# Fitting a nanobody to a bacterial PAS domain

A surface that mixes hydrophobic side chains with charges and amides poses a chemical problem: a binder must cover the oily groups without stripping the polar ones of partners. The target here, a bacterial PAS domain S-box protein, presented such a surface, mostly on helices and loops.

Target sequence: MSLFEVDLEFQQFRNSGEFYKQVFNSSVLPIIIHDMYFNIIDVNDKAISEFGYSKEEFLKLQIFDLHAESEIRNSLEVLEKMKKKDSLTVNTLFKRKDGSLFSAEATPCKINFKSSAFIHVHLQKIKTQD

Starting nanobody: QWQLVESGGGLVQAGGSLRLSCTASGFTISLFSTGWYRQTAGNEREWVAFITRGGNTAYADSVKGRFTISRDNAKNTVYLQMNSLKPEDTAVYYCAAAGKDEDGGEHWGQGTPVTVSS

Predicted structure:
Amino acid sequence: MSLFEVDLEFQQFRNSGEFYKQVFNSSVLPIIIHDMYFNIIDVNDKAISEFGYSKEEFLKLQIFDLHAESEIRNSLEVLEKMKKKDSLTVNTLFKRKDGSLFSAEATPCKINFKSSAFIHVHLQKIKTQD
Amino acid sequence: QWQLVESGGGLVQAGGSLRLSCTASGFTISLFSTGWYRQTAGNEREWVAFITRGGNTAYADSVKGRFTISRDNAKNTVYLQMNSLKPEDTAVYYCAAAGKDEDGGEHWGQGTPVTVSS
């Protein structure tokens, strides 16, 4: 499957099903979908508002660009575990476009679509005492 | 065709330095996250250093403060500067890139051996 064909399939996925779009964007939690090679392929409106990237900017990123630099090692380890697990939950530190940080409980879940696997992540922000 | 080629390995005395290079041909390295991994005989590969597509870096505890990963986009090359080398750094070093392209989004080099003598 060529890179052009893969990109077209993801555009059709994002554009299919008006109910999917409503559920995805009505969530009170930020949601990010990325592939097994870390490329971000979709985000909901809450993710856009929380991180400060536009959707077009998000689609140029990998998931590591959303983590604080201190958490990249842990993110790599989680993604390795996701090769063999359907889901897990971790607390980690995320970085916004403006460089500010926030803590959240991330819940990556594996989705199988056709012959490919994807990771759906929702974030629940953790309020810290600092 | 798509390739990653490592170079710069060799024999060095403990306390010495080496710079490994990982040059991509057939694809643009800056569109990928790139890591250095190492392997000794009979053991699994372990990651050593990682640079994200956006330029952020991470290191294994065993090399932090001694090794530096960097990227030169004009040369399509990722480097690993290894300082204060120890005999336990002896391994075959591999570079790997992950991202989006026609070949499934993951590329590995063939490895470059590093030997650190005591």

All structures and outcomes below were computed predictions, never checked by experiment. Each trial was compared with the parent sequence, the best design up to that point. Numbering is sequential along each chain rather than by an antibody scheme, and CDR1 to CDR3 are the nanobody's recognition loops.

## Trial 1: p.Thr52Tyr

Binder Thr52, in CDR2, lay against target Phe64 and Ile72. Its mutation to tyrosine ranked worse and was discarded. The variant could not be placed reliably on the target, perhaps because the ring was too bulky for this spot.

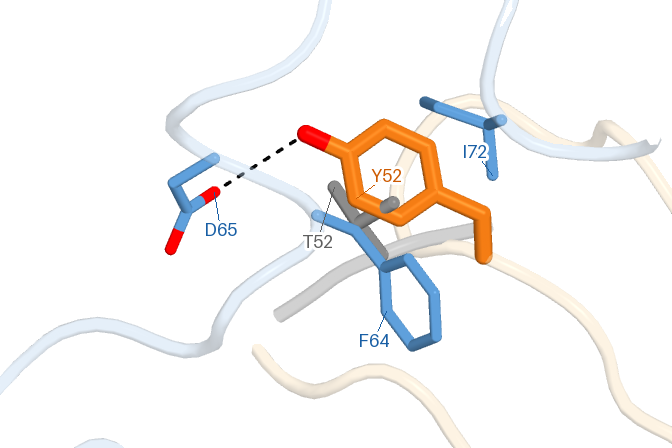
Mutation p.Thr52Tyr, with the old side chain gray, the new one orange, and target Phe64, Asp65 and Ile72 blue. In every panel, a dashed line is a polar contact in that particular model; the text counts only contacts that most of the models share.

## Trial 2: p.Ala58Val

Ala58 of CDR2 touched target Ile72. Valine was predicted to be advantageous and entered the parent sequence. It reached Arg73 as well as Ile72, and the backbone of binder Tyr59 gained a hydrogen bond to Arg73. The branched side chain probably filled spare room beside the helix.

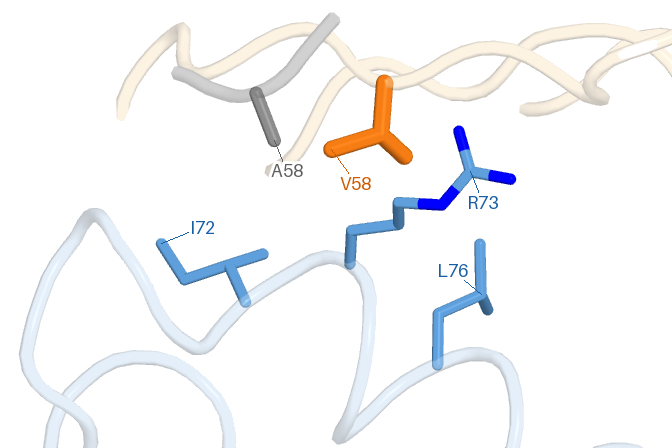
Mutation p.Ala58Val beside target Ile72, Arg73 and Leu76.

## Trial 3: p.Arg53Leu

Arg53 of CDR2 hydrogen-bonded to the target's Lys60 backbone, rested on Gln62 and formed a salt bridge with Asp65. The leucine variant scored far below the parent sequence and was dropped. No dependable binding geometry emerged, plausibly because a hydrocarbon side chain offered neither charge nor hydrogen bonds.

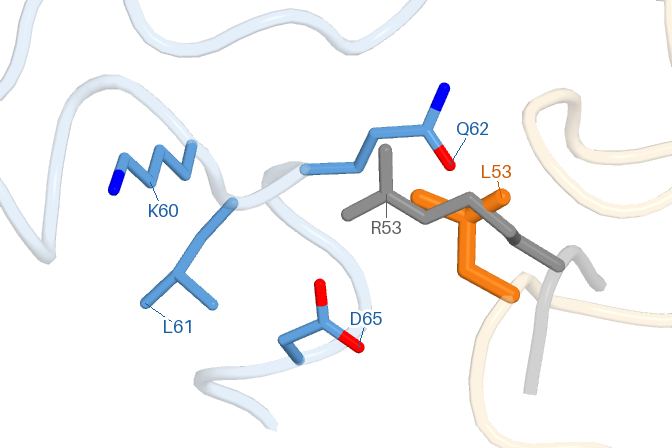
Mutation p.Arg53Leu with target Lys60, Leu61, Gln62 and Asp65.

## Trial 4: p.Gly54Arg

Gly54, also in CDR2, made no lasting contact with the target. Arginine was predicted to boost binding and was kept. It lay against target Asp65 and formed a salt bridge with it, suggesting that this acidic site could use more positive charge.

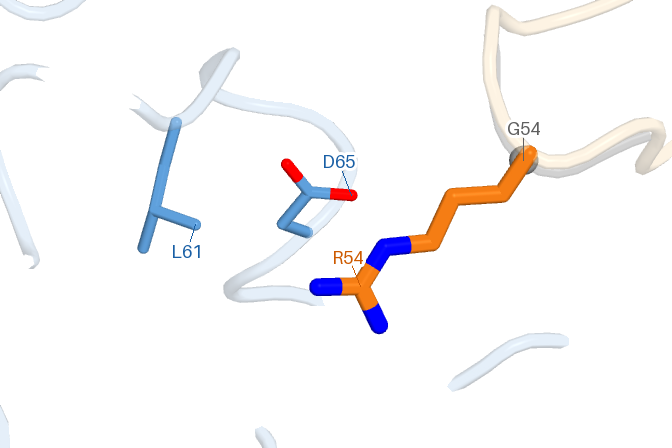
Mutation p.Gly54Arg near target Leu61 and Asp65.

## Trial 5: p.Ala98Phe

In CDR3, Ala98 touched target Tyr37 and Phe38, while its backbone hydrogen-bonded to Gln62. Phenylalanine ranked better and was carried forward. The partners stayed the same, so the gain may have come from covering the aromatic loop more fully.

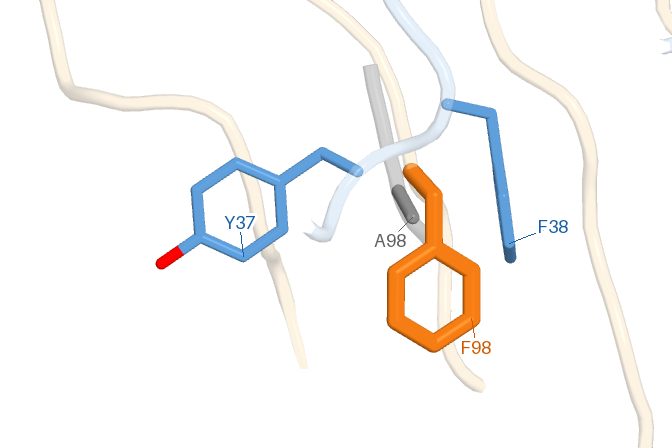
Mutation p.Ala98Phe with target Tyr37 and Phe38.

## Trial 6: p.Thr52His + p.Val58Met

Within CDR2, Thr52 now contacted target Phe64, and Val58 met Ile72 and Arg73. Introducing histidine and methionine together was predicted to be severely damaging, and neither was kept. The complex had no reliable arrangement. Crowding was a possible cause, though neither larger side chain could be singled out.

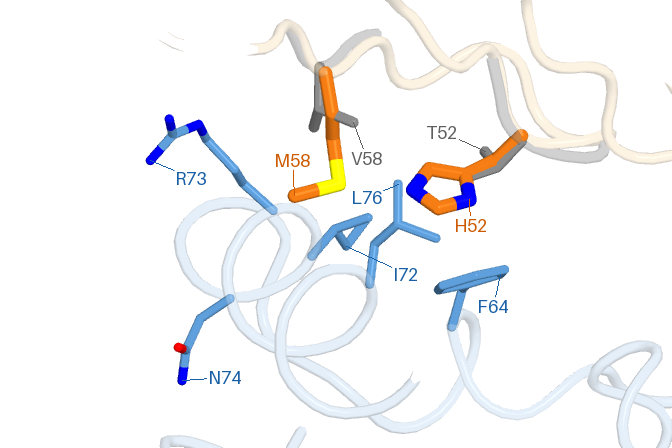
Mutations p.Thr52His + p.Val58Met overlaid on the earlier design's pose, with target Phe64, Ile72, Arg73 and Leu76.

## Trial 7: p.Arg53Asn + p.Asn56Tyr

Binder Arg53 engaged target Lys60, Gln62 and Asp65, while its CDR2 neighbor Asn56 touched Glu69 and Ile72. The double mutation scored below the parent sequence and was set aside. Asn53 only grazed Gln62 and Asp65. Tyr56 kept its predecessor's partners and hydrogen-bonded to the Glu69 backbone, and binder Lys100 bonded to the backbone of target Leu59. Losing arginine's interactions may have outweighed these additions, although the mutations were not separated.

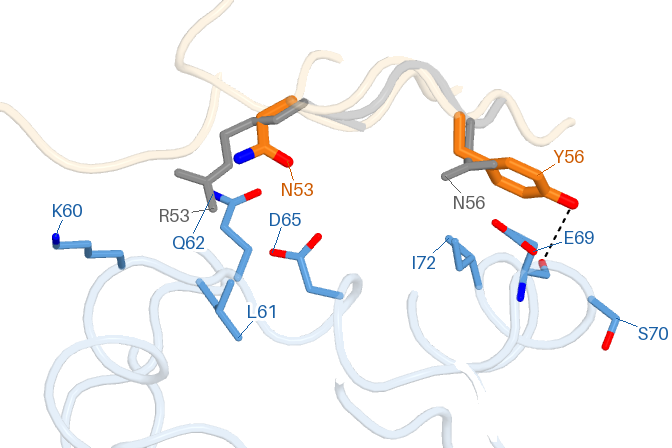
Mutations p.Arg53Asn + p.Asn56Tyr with target Lys60, Gln62, Asp65, Glu69 and Ile72.

## Trial 8: p.Lys100Arg

Lys100 of CDR3 leaned on target Asn39. Arginine ranked about level, leaving the parent sequence unchanged. It retained that contact and added a hydrogen bond to the target's Ile40 backbone, which perhaps only repaid the cost of displacing water.

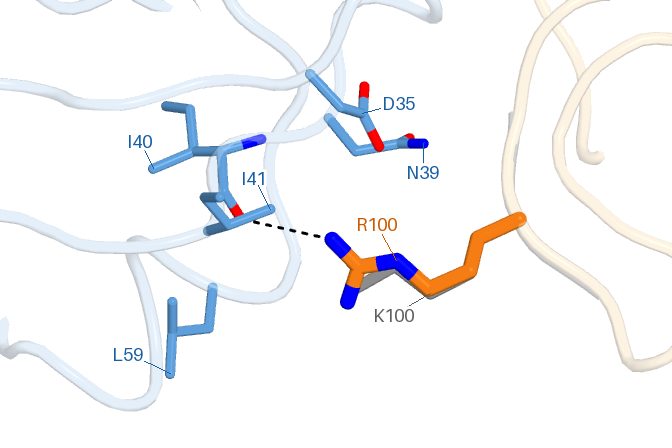
Mutation p.Lys100Arg near target Asn39, Ile40 and Leu59.

## Trial 9: p.Gly105Asn

Gly105 of CDR3 just brushed target Tyr37. Asparagine was predicted to be tolerated, without clear benefit, and was not adopted. It made fuller contact with the ring, apparently too little to matter.

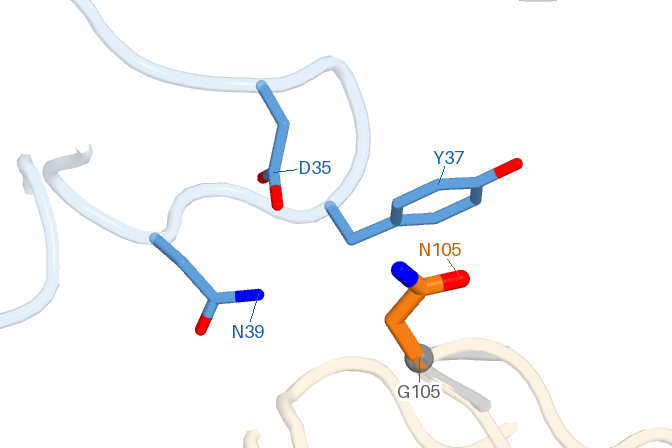
Mutation p.Gly105Asn with target Asp35, Tyr37 and Asn39.

## Trial 10: p.Ser33Asp + p.Glu106Gln

Ser33 of CDR1 hydrogen-bonded to target Gln62, and Glu106 of CDR3 rested on Tyr37. The predicted effect of the pair was strongly negative, so it was rejected. Asp33 touched Gln62 without a hydrogen bond, and the backbone of binder Phe98 lost its own bond to Gln62. New hydrogen bonds joined binder Gln106 to Tyr37 and the binder's Lys100 backbone to target Asn39. Disruption around Gln62 seemed the likeliest cause, but neither mutation was tried alone.

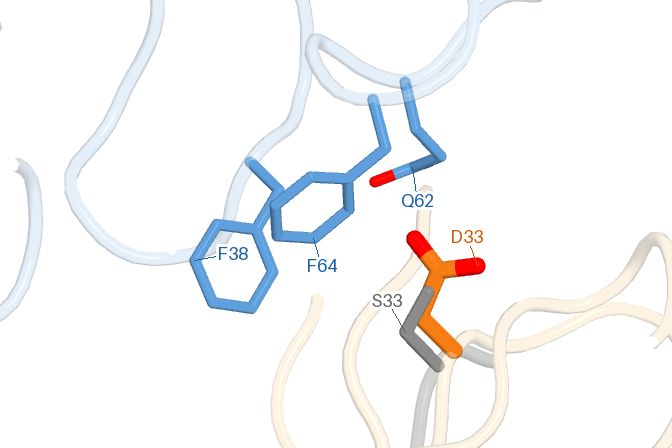
Mutation p.Ser33Asp with target Phe38, Gln62 and Phe64.

## Trial 11: p.Ser33Asn

Binder Ser33, the hydrogen-bond partner of target Gln62, was next changed by itself. Asparagine ranked far worse, and serine stayed. Asn33 still bonded to Gln62, but the Phe98 backbone bond disappeared, and binder Lys64 came near the similarly charged target Arg73. The larger side chain probably shifted a closely fitted arrangement.

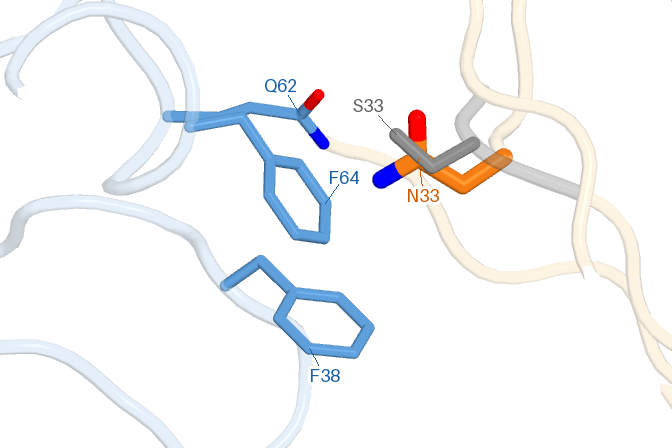
Mutation p.Ser33Asn beside target Phe38, Gln62 and Phe64.

## Trial 12: p.Thr57Ala + p.Lys100Arg

Thr57 of CDR2 had no persistent target contact, whereas Lys100 of CDR3 touched target Asn39. The combination scored above the parent sequence and replaced it. Arg100 kept the Asn39 contact and hydrogen-bonded to the target backbone at Ile40 and Leu59, while Ala57 found no regular partner. Because arginine alone had been neutral, Ala57 apparently contributed, either independently or in concert with it. The contacts did not reveal how.

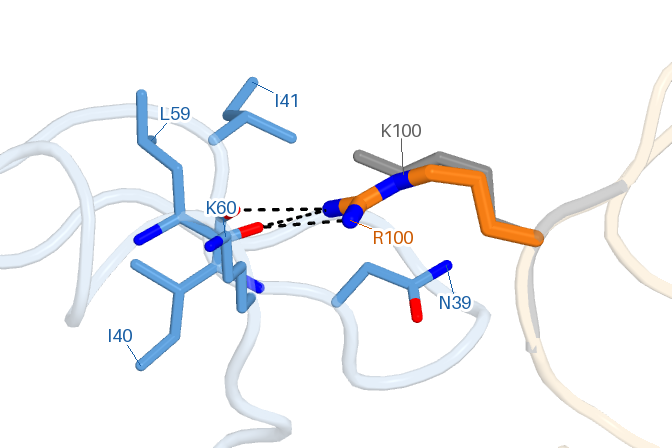
Mutation p.Lys100Arg with target Asn39, Ile40 and Leu59.

## Trial 13: p.Gly99Tyr + p.Glu106Ala

In CDR3, the Gly99 backbone hydrogen-bonded to target Asn39, and Glu106 lay on Tyr37. Together the mutations were predicted to diminish binding greatly, and both were dropped. The local contacts survived, but binder Phe98 lost its bond to Gln62, and framework Trp47 lost its packing against target Arg73 and its hydrogen bond to Glu77. Such scattered losses suggested a shift of the whole binder, which either mutation might have caused.

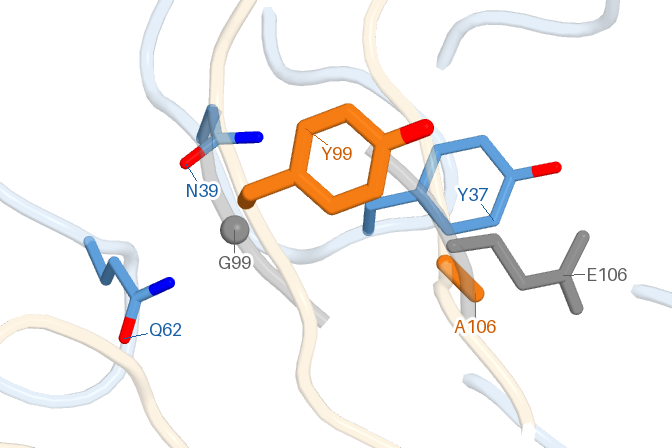
Mutations p.Gly99Tyr + p.Glu106Ala with target Tyr37, Asn39 and Gln62.

## Trial 14: p.Val58Asp + p.Glu106Val

Val58 of CDR2 sat against target Ile72 and Arg73, and Glu106 of CDR3 against Tyr37. This variant scored far below the parent sequence and was discarded. Both replacements kept those partners, and Asp58 added a hydrogen bond to the Arg73 backbone. However, binder Trp47 parted from target Glu77, and framework Glu44 lost its salt bridge to target Lys84. Burying a carboxylate beside Ile72 may have been costly, though Val106 could also have contributed.

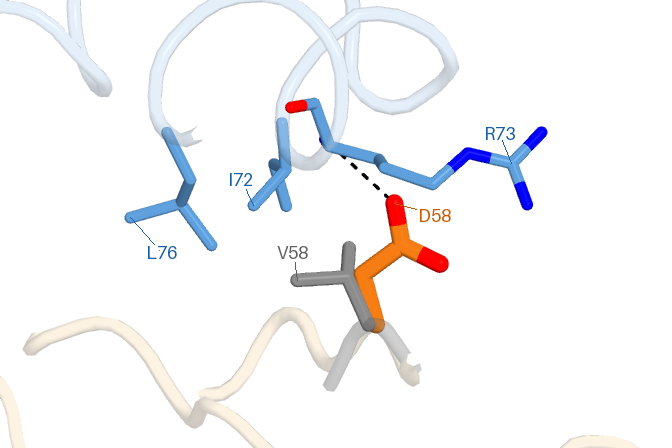
Mutation p.Val58Asp near target Ile72, Arg73 and Leu76.

## Trial 15: p.Gly105Asn

Binder Gly105, still skimming target Tyr37, was mutated again, now alongside Ala57 and Arg100. The predicted effect was neutral, and glycine remained. Asparagine settled against Tyr37 as before, suggesting that this contact added little in either background.

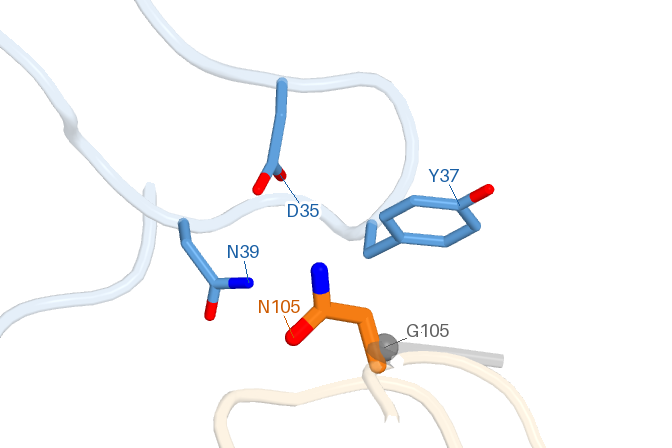
Mutation p.Gly105Asn beside target Asp35, Tyr37 and Asn39.

## Trial 16: p.Asn56Ser

Asn56 of CDR2 contacted target Ile72. Serine scored about the same as the parent sequence and was not retained. It exchanged that packing for a hydrogen bond to target Glu69, apparently an even trade.

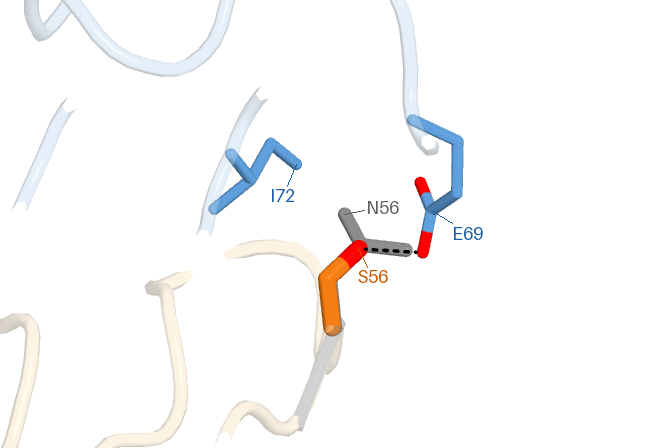
Mutation p.Asn56Ser with target Glu69 and Ile72.

## Trial 17: p.Thr34Ser

Thr34 of CDR1 had no consistent partner on the target. Serine was predicted to be tolerated but no better, so the parent sequence stood. It likewise made no sustained contact, which probably explained the indifference.

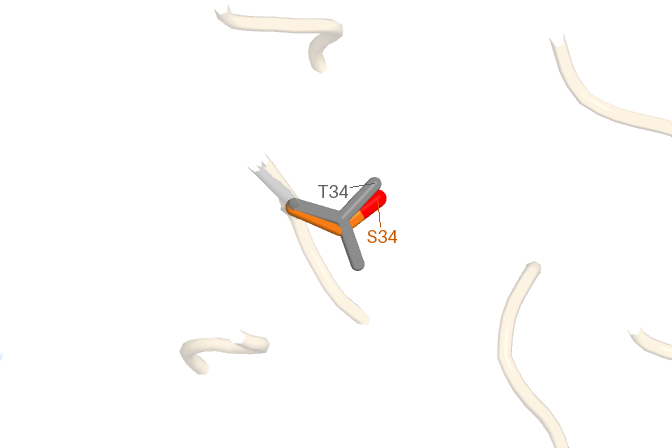
Mutation p.Thr34Ser, with no target residue close enough to be drawn.

## The resulting design

The best design overall carried p.Gly54Arg + p.Thr57Ala + p.Ala58Val + p.Ala98Phe + p.Lys100Arg. It ranked far better than the starting nanobody, and its interface was predicted with confidence.

Final sequence: QWQLVESGGGLVQAGGSLRLSCTASGFTISLFSTGWYRQTAGNEREWVAFITRRGNAVYADSVKGRFTISRDNAKNTVYLQMNSLKPEDTAVYYCAAFGRDEDGGEHWGQGTPVTVSS

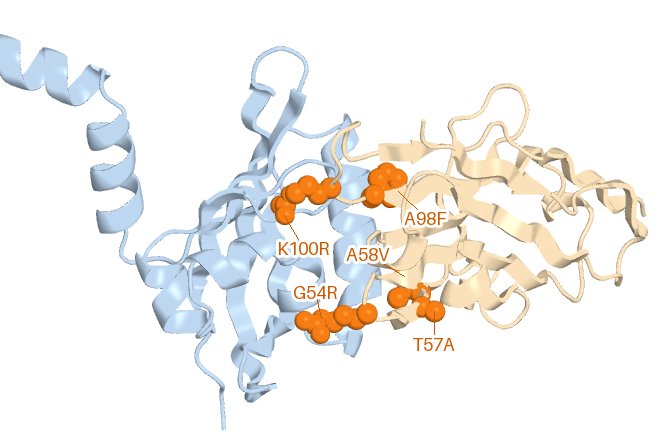
The whole final complex, with the target pale blue, the binder pale orange and the side chains that differ from the start as orange spheres.

## What this target wanted from a binder

The predictions favored hydrophobic side chains matched to the available space: a large aromatic at binder position 98 against target Tyr37 and Phe38, a compact valine at 58 against Ile72 and Arg73, and a small threonine at 52 against Phe64. Binder Trp47 and Phe50 extended this packing, and Glu44 and Asp61 paired with target Lys84 and Arg73, although these positions were never varied.

For the polar groups, the models preferred arginines at binder positions 53 and 54, facing target Asp65. They also favored serine at 33, which shared target Gln62 with the Phe98 backbone; every variant recorded as losing that backbone bond ranked far worse. Binder Arg100 reached the target backbone but was advantageous only in the company of Ala57.

The predictions argued against bulk at 52, uncharged replacements at 53 and larger residues at 33. Methionine or aspartate at 58, tyrosine at 99 and replacements of Glu106 appeared only in unfavorable pairs, so their individual costs remained uncertain. An added hydrogen bond did not by itself ensure a better rank, particularly when established contacts were lost elsewhere.